Mutating an antibody Fv against FliE

The target is the flagellar hook-basal body complex protein FliE from Nostocales: MEYRKLFQQQLKTLEELGEQIENDAGGQIEESPKNEHGMFINQELANDTFAAVLAAQEIKAIVQRFQAYLNNSQQA

The starting Fv, numbered sequentially along each chain, is: VH: EVQLVESGGGLVQPGGSLRLSCAASGFNFSDYYMHWVRQAPGKGLEWVAVVKPSDGNTNYADSVKGRFTISADTSKNTAYLQMNSLRAEDTAVYYCSRGEFFRPGYLRYWGQGTLVTVSS VL: DIQMTQSPSSLSASVGDRVTITCRASQDISFRLAWYQQKPGKAPKLLIYSADRLQSGVPSRFSGSRSGTDFTLTISSLQPEDFATYYCQQDDRSSLSLTFGQGTKVEIK

Here is the predicted structure of the unmutated complex.
Amino acid sequence: MEYRKLFQQQLKTLEELGEQIENDAGGQIEESPKNEHGMFINQELANDTFAAVLAAQEIKAIVQRFQAYLNNSQQA
Amino acid sequence: EVQLVESGGGLVQPGGSLRLSCAASGFNFSDYYMHWVRQAPGKGLEWVAVVKPSDGNTNYADSVKGRFTISADTSKNTAYLQMNSLRAEDTAVYYCSRGEFFRPGYLRYWGQGTLVTVSS
Amino acid sequence: DIQMTQSPSSLSASVGDRVTITCRASQDISFRLAWYQQKPGKAPKLLIYSADRLQSGVPSRFSGSRSGTDFTLTISSLQPEDFATYYCQQDDRSSLSLTFGQGTKVEIK
């Protein structure tokens, strides 16, 4: 088996995990109870959940950038 | 509370035109993808079109491309579906629905639907 | 062009039965699949997102799973209120387009 194929599969798996984390944490943010002024009732959970979303977005960006590199080098 | 209210449905002849409206409230309208989904009587769900109000990006099902135009007016918190060159097979209940912010392809909130009947 | 093949078209089951509905994508869609319930005269209701994530407020007897391009909705113990039509729906992130399966009507005997 080609090591490039294995590595591309690993990057795809990591990208899927990043998207799953973003969907889960984002869903938690979207479902979190808010008071009448729009403020989260559980602010600590909201802060942790936003941090998870940001981390997931960074993971996806890194994977996408490296996949583009691999696709271009394969064609060159 | 998120609310979506469709209006503008009615009886129209083949070849005619109709504009549907989806009035949105309870969220920041410009941030969310807005979809139209239709259902012919006794049939399944069919996705029709999507718009992102903040940048105007759109897409359409092949069955309606060139005939339908989706748009959004952020000043009125309203999405529109302009339907031209209507055909009998366009007869359906038309729902508007909102994608989620971090889960944009998942339709949690739906309107009540508005009926469009295309008949001679 | 992604096609969703849903089966069966309809089924009858008794209260308490385990019910399984399947949906197959014509190509890899990752985990980007949702399940909806629709009762007559009502708008659809989101049950499952991201293939196996339960939407808030949905009873835990509903679950989703994925094996490659095959997706399954399971109702572990069918209740009288589960009489409905169920739809799968894929999300094509590259074109922002959605595709529904043709639906499965579940009848309570």

All structures here are predicted, and the binding outcomes are computed from them rather than measured.

1. VL Phe31Tyr + Arg93Glu. Phe31, in CDR-L1, lies against target Glu16, Glu19 and Gln20, while Arg93, in CDR-L3, forms a salt bridge with Glu19. In this variant the predicted interaction is weakened, and the parent stays. No reliable pose emerges, but a carboxylate at 93 would plausibly repel the glutamate that arginine attracted.

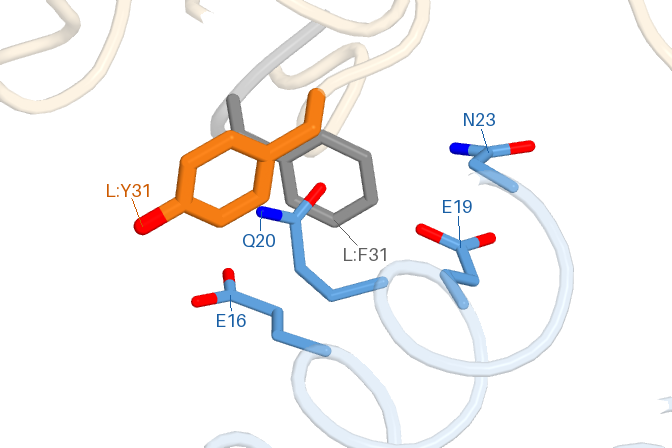
VL Phe31Tyr beside target Glu16, Glu19, Gln20 and Asn23, with the old side chain gray, the new one orange and the target's residues blue. The close-ups each come from a single predicted structure, whose polar contacts are dashed; only those that persist from model to model count as bonds in the text.

2. VH Phe102Met + VL Asp28Asn. Phe102, in CDR-H3, rests on target Gly26, Glu30 and Val53, its backbone hydrogen-bonded to Glu30. Asp28 pairs with target Lys12 but sits near Glu16. Introduce these and you get a steep decline in predicted binding. The pose is uncertain; losing either the flat ring or the charge facing Lys12 could be responsible.

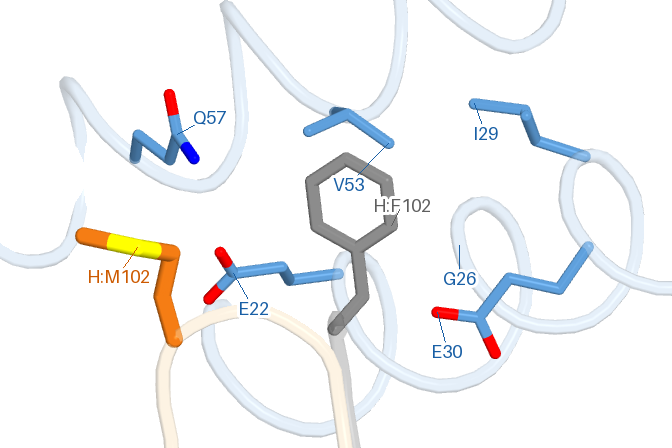
VH Phe102Met, laid onto the parent's pose, near target Gly26, Ile29, Glu30 and Val53.

3. VH Arg103Lys + VL Gln55Ser. Arg103 lies across target Asn23 and Gly27 and forms salt bridges with Glu30 and Glu31; Gln55 hydrogen-bonds to Glu31. The pair renders the binder less potent in the prediction. There is no trustworthy pose, though lysine lacks arginine's broad guanidinium and serine may be too short to reach Glu31.

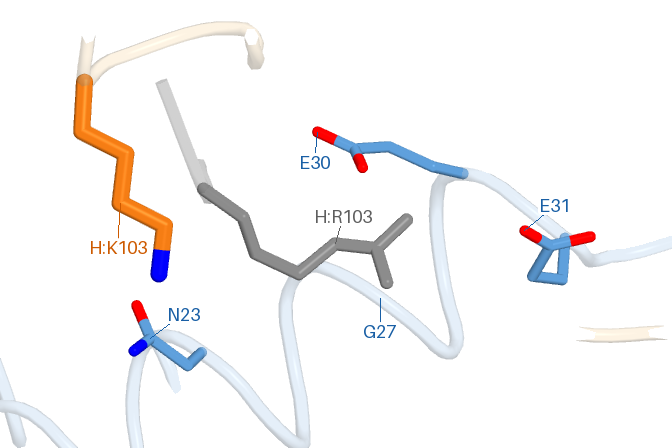
VH Arg103Lys, superimposed on the parent's pose, with target Asn23, Gly27, Glu30 and Glu31.

4. VL Asp28Tyr + Phe31Asn. Asp28 is the partner of target Lys12, and Phe31 covers Glu16, Glu19 and Gln20. The model says these mutations greatly weaken the interface. It cannot place the variant with confidence, but giving up both an ion pair and a nonpolar cover probably costs CDR-L1 its hold on the helix.

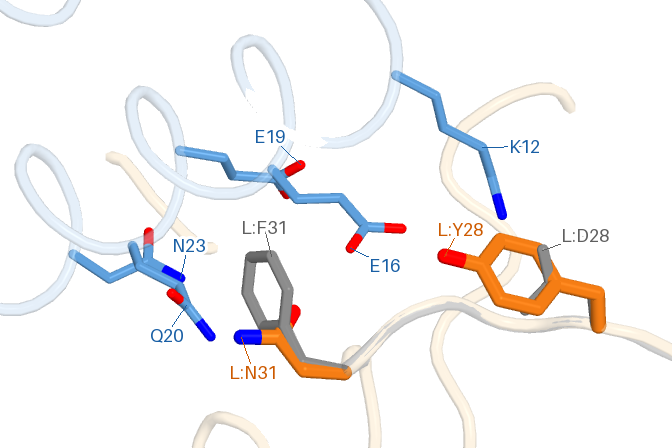
VL Asp28Tyr + Phe31Asn, laid onto the parent's pose, with target Lys12, Glu16, Glu19 and Gln20.

5. VL Ser30Val + Arg53Ile. Ser30 hydrogen-bonds to target Glu16, and Arg53, in CDR-L2, leans on Asp24 and pairs with its charge. In this variant the computed interaction is much weaker. No dependable pose results, but neither new side chain can donate a hydrogen bond, which likely leaves those carboxylates unsatisfied.

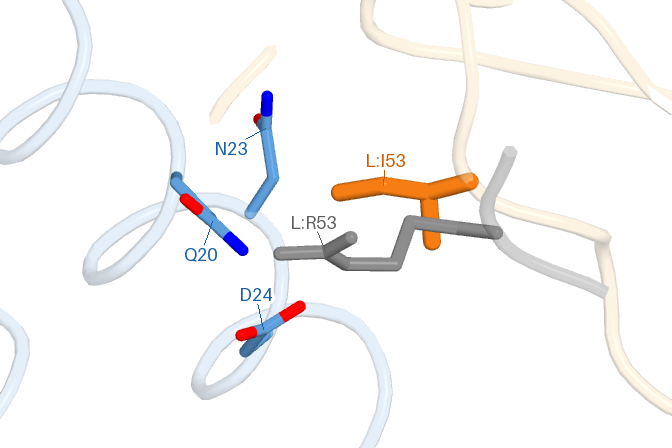
VL Arg53Ile near target Gln20, Asn23 and Asp24.

6. VL Phe31Ile + Asp91Ser. Phe31 sits on target Glu16, Glu19 and Gln20; Asp91 has no consistent target contact. Make these mutations and predicted binding improves, so this becomes the parent. Ile31 covers the same residues, and Ser91 still makes no lasting contact. VH Arg98 gains a salt bridge to Glu30, VL Arg32 settles against Glu19 and VL Tyr49 against Asn23, while VH Phe101 and Phe102 lose their backbone bonds to Glu30. A more compact side chain at 31 may seat better, or shedding negative charge may suit this acidic surface.

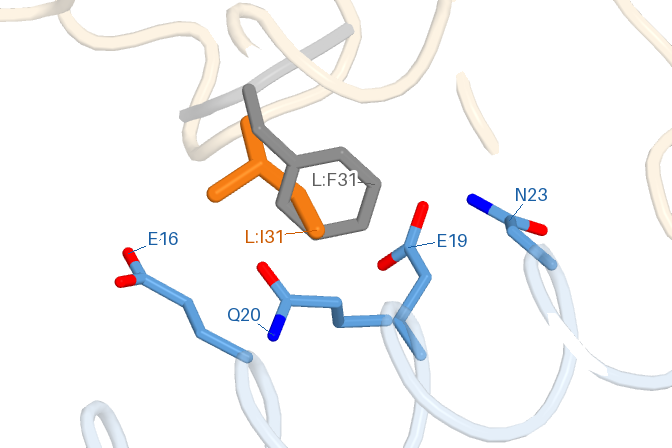
VL Phe31Ile with target Glu16, Glu19, Gln20 and Asn23.

7. VL Tyr49Arg + Arg93Lys. Framework Tyr49 lies on target Asn23 and Asp24 and hydrogen-bonds to Asp24. Arg93 now pairs with target Glu15, close to the like-charged Lys60. The mutations leave the binder less potent, as modelled, and are dropped. Arg49 bonds only to the Asn23 backbone, Lys93 grazes Glu15 and Gln64, and VL Ser30 and Ile31 let go of Glu16. Added positive charge apparently does not make up for the lost contacts.

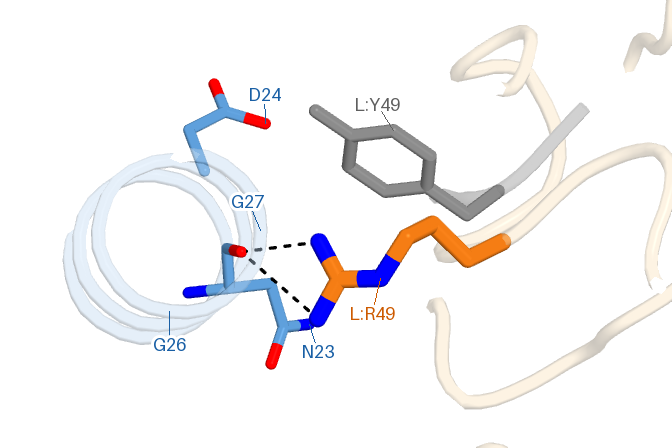
VL Tyr49Arg with target Asn23, Asp24, Gly26 and Gly27.

8. VH Tyr32Leu + VL Arg32Gln + Ser56Thr. VH Tyr32 only brushes target Glu30, and VL Ser56 likewise Glu31, whereas VL Arg32 lies against Glu19 in a salt bridge. The model says the set weakens the interface. Thr56 gains packing on Glu31, but Leu32 has no stable contact and Gln32 hardly reaches Glu19. The lost salt bridge is the likeliest cost.

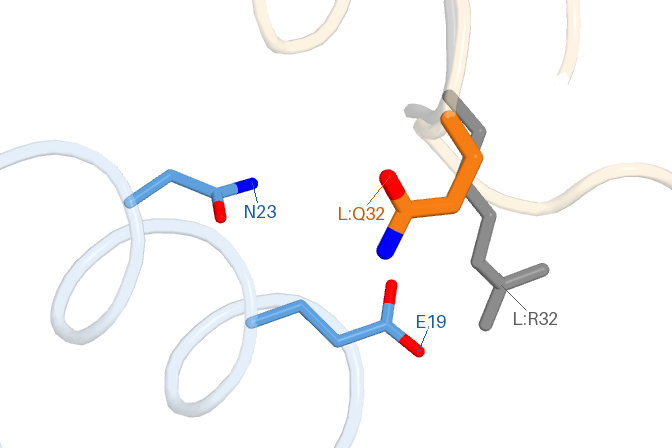
VL Arg32Gln near target Glu19 and Asn23.

9. VH Arg103Thr + VL Arg93Thr. In this parent Arg103 rests on target Asn23, and Arg93 pairs with Glu15. In the variant, the predicted interaction is severely weakened. No pose is convincing; short, neutral threonines presumably offer neither the reach nor the charge this acidic helix favors.

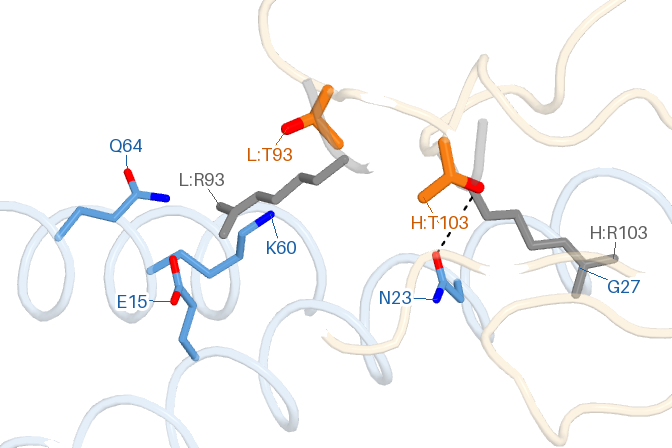
VH Arg103Thr + VL Arg93Thr with target Glu15, Asn23, Gly27 and Lys60.

10. VH Glu100Asp + Phe101Ile + VL Arg93Lys. Glu100 presses on target Glu30 despite their like charges, Phe101 skims it, and Arg93 pairs with Glu15. Introduce all three and you get better predicted binding, and a new parent. Asp100 still lies against Glu30, the Ile101 backbone bonds to it, and Lys93 keeps the Glu15 bridge. VH Tyr32 gains a hydrogen bond to Glu30, and VH Arg108 one to the Gly27 backbone. Smaller CDR-H3 side chains may let these neighbors approach, though no mutation can be credited alone.

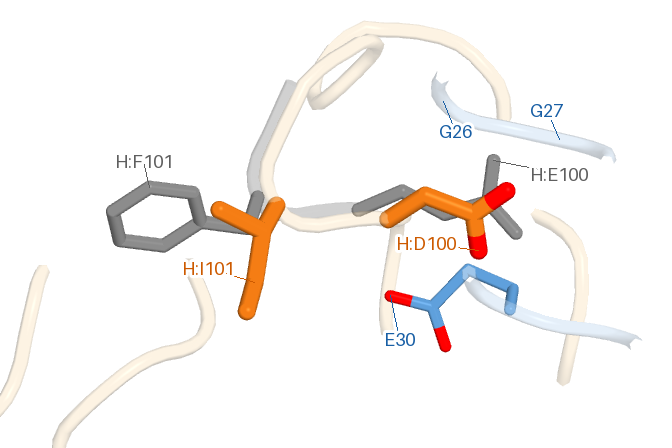
VH Glu100Asp + Phe101Ile with target Gly26, Gly27 and Glu30.

11. VH Tyr32Phe + Ile101Tyr. Both hydrogen-bond to target Glu30, Tyr32 while packing against it and Ile101 through its backbone. The pair renders the binder more potent in the prediction and is carried forward. Both new residues only graze Glu30, but VH Arg108 now packs against it, as does VH Tyr109, which adds a hydrogen bond. Glu30 seems to have traded one tyrosine for another, perhaps better placed; the mutated residues' own contacts do not explain the gain.

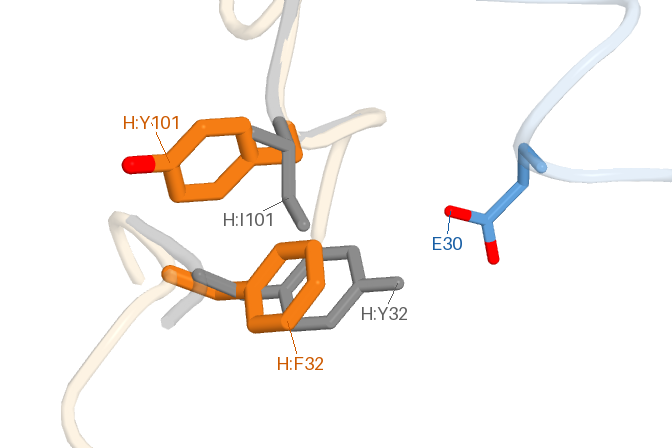
VH Tyr32Phe + Ile101Tyr around target Glu30.

12. VH Asp100Gly + Arg108Lys. Asp100 lies against target Glu30. Arg108 spans Glu30 and Glu31, pairs with Glu31 and bonds to the Gly27 backbone. The model says these mutations sharply weaken the interface. Lys108 keeps only the salt bridge, Gly100 scarcely meets Glu30, VH Tyr109 loses Glu30, and VH Phe102 leaves target Phe50. New CDR-H3 backbone bonds to Glu30 do not compensate, suggesting that side-chain fit matters beyond charge.

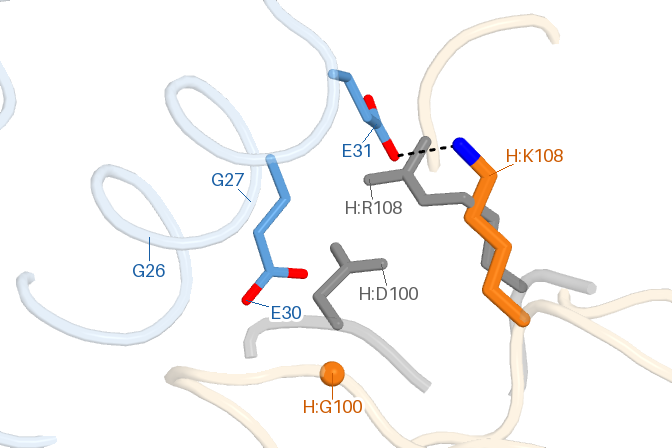
VH Asp100Gly + Arg108Lys with target Gly26, Gly27, Glu30 and Glu31.

13. VH Arg108Thr + VL Ser30Gly + Tyr49Trp. Arg108 engages target Gly27, Glu30 and Glu31, while Ser30 hydrogen-bonds to Glu16 and Tyr49 to Asp24. In this variant the modelled interaction is far weaker. Thr108 has no lasting contact, Gly30 only skims Glu16, and Trp49 packs on Asn23 and Asp24 without the hydrogen bond. Losing polar anchors all along the helix probably explains the size of the drop.

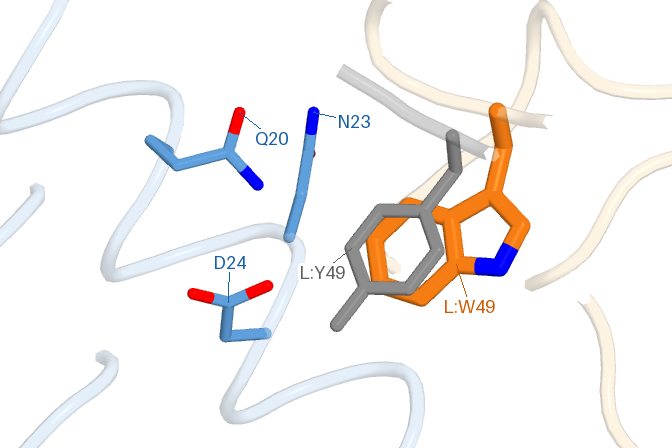
VL Tyr49Trp with target Gln20, Asn23 and Asp24.

14. VH Asp100Gly + VL Asp28Glu. Asp100 sits against target Glu30, and Asp28 pairs with Lys12. Put these in and predicted binding declines. The longer Glu28 loses Lys12 and lies near the like-charged Glu16. With Gly100, Tyr109 again loses its bond to Glu30, and Arg108 its packing. Asp100 may therefore help shape CDR-H3 despite its unfavorable charge.

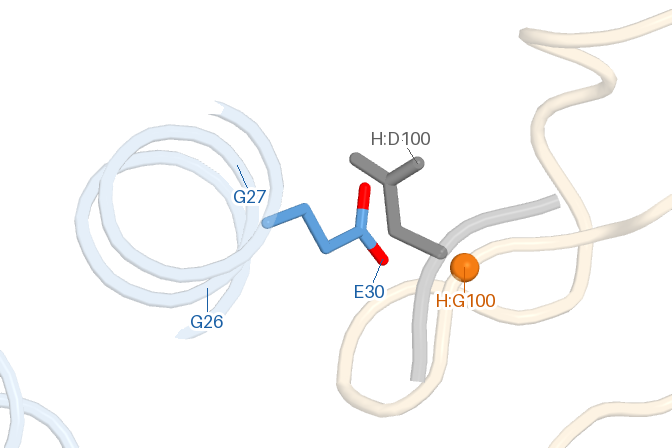
VH Asp100Gly with target Gly26, Gly27 and Glu30.

15. VL Ser30Ile + Ile31Lys. Ser30 hydrogen-bonds to target Glu16, and Ile31 covers Glu16, Glu19 and Gln20. The mutations render the binder much less potent, as computed, so the parent stays. Ile30 packs on Glu15, Glu16 and Glu19 but offers no hydroxyl, and Lys31 only brushes Gln20 and Asn23. CDR-H3 also loses packing on Gly26, Gly27 and Glu31, so the disturbance seems to spread across the site.

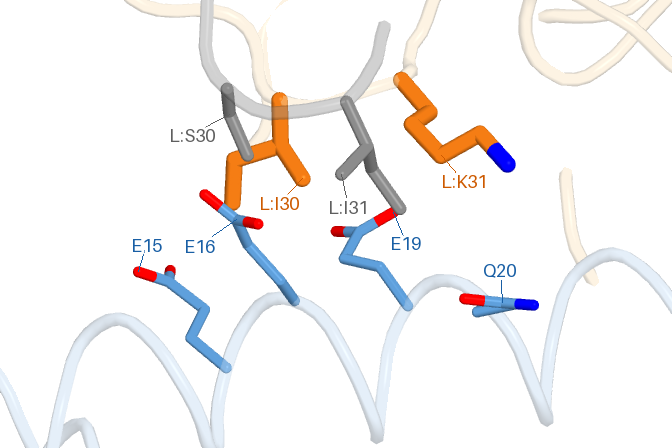
VL Ser30Ile + Ile31Lys with target Glu15, Glu16, Glu19 and Gln20.

The best design comes from round 11 and is predicted to bind far better than the start, with a confidently modelled interface. It carries VH Tyr32Phe + Glu100Asp + Phe101Tyr and VL Phe31Ile + Asp91Ser + Arg93Lys: VH: EVQLVESGGGLVQPGGSLRLSCAASGFNFSDFYMHWVRQAPGKGLEWVAVVKPSDGNTNYADSVKGRFTISADTSKNTAYLQMNSLRAEDTAVYYCSRGDYFRPGYLRYWGQGTLVTVSS VL: DIQMTQSPSSLSASVGDRVTITCRASQDISIRLAWYQQKPGKAPKLLIYSADRLQSGVPSRFSGSRSGTDFTLTISSLQPEDFATYYCQQSDKSSLSLTFGQGTKVEIK

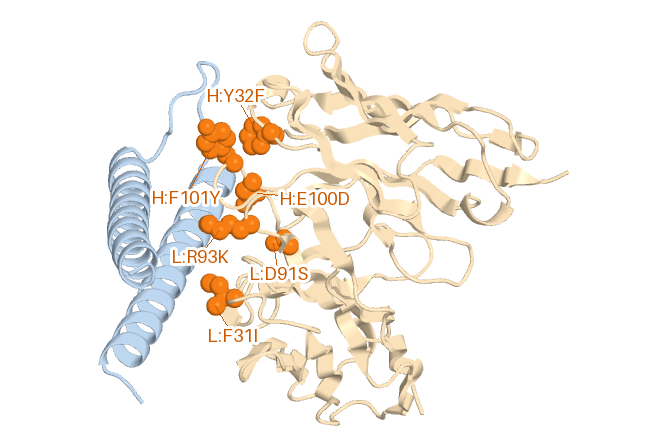
The final complex, with the target pale blue, the binder pale orange and side chains that differ from the start as orange spheres.

Every round changes several residues together, so preferences at single positions remain inferences. The predictions favor meeting this acidic, helical surface with well-placed arginines: VH Arg98 at target Glu30, VH Arg108 at Glu31, and VL Arg32, Arg53 and Arg66 at Glu19, Asp24 and Glu16. Hydroxyls complement them, with VL Ser30 at Glu16, Tyr49 at Asp24, Ser50 at Asn23 and Ser56 at Glu31, and VH Tyr109 at Glu30. VL Asp28 supplies a short acidic partner for target Lys12.

For packing, they favor a compact nonpolar residue at VL 31, an aromatic ring at VH 102 over target Gly26, Ile29, Phe50 and Val53, and the long VH Arg103 across Asn23 and Gly27. They disfavor variants that remove the VL Ser30 hydroxyl, make VL 31 polar, or put glycine at VH 100. Positive charge alone does not appear to suffice: variants with lysine at VH 103, VH 108 or VL 31 all fare worse.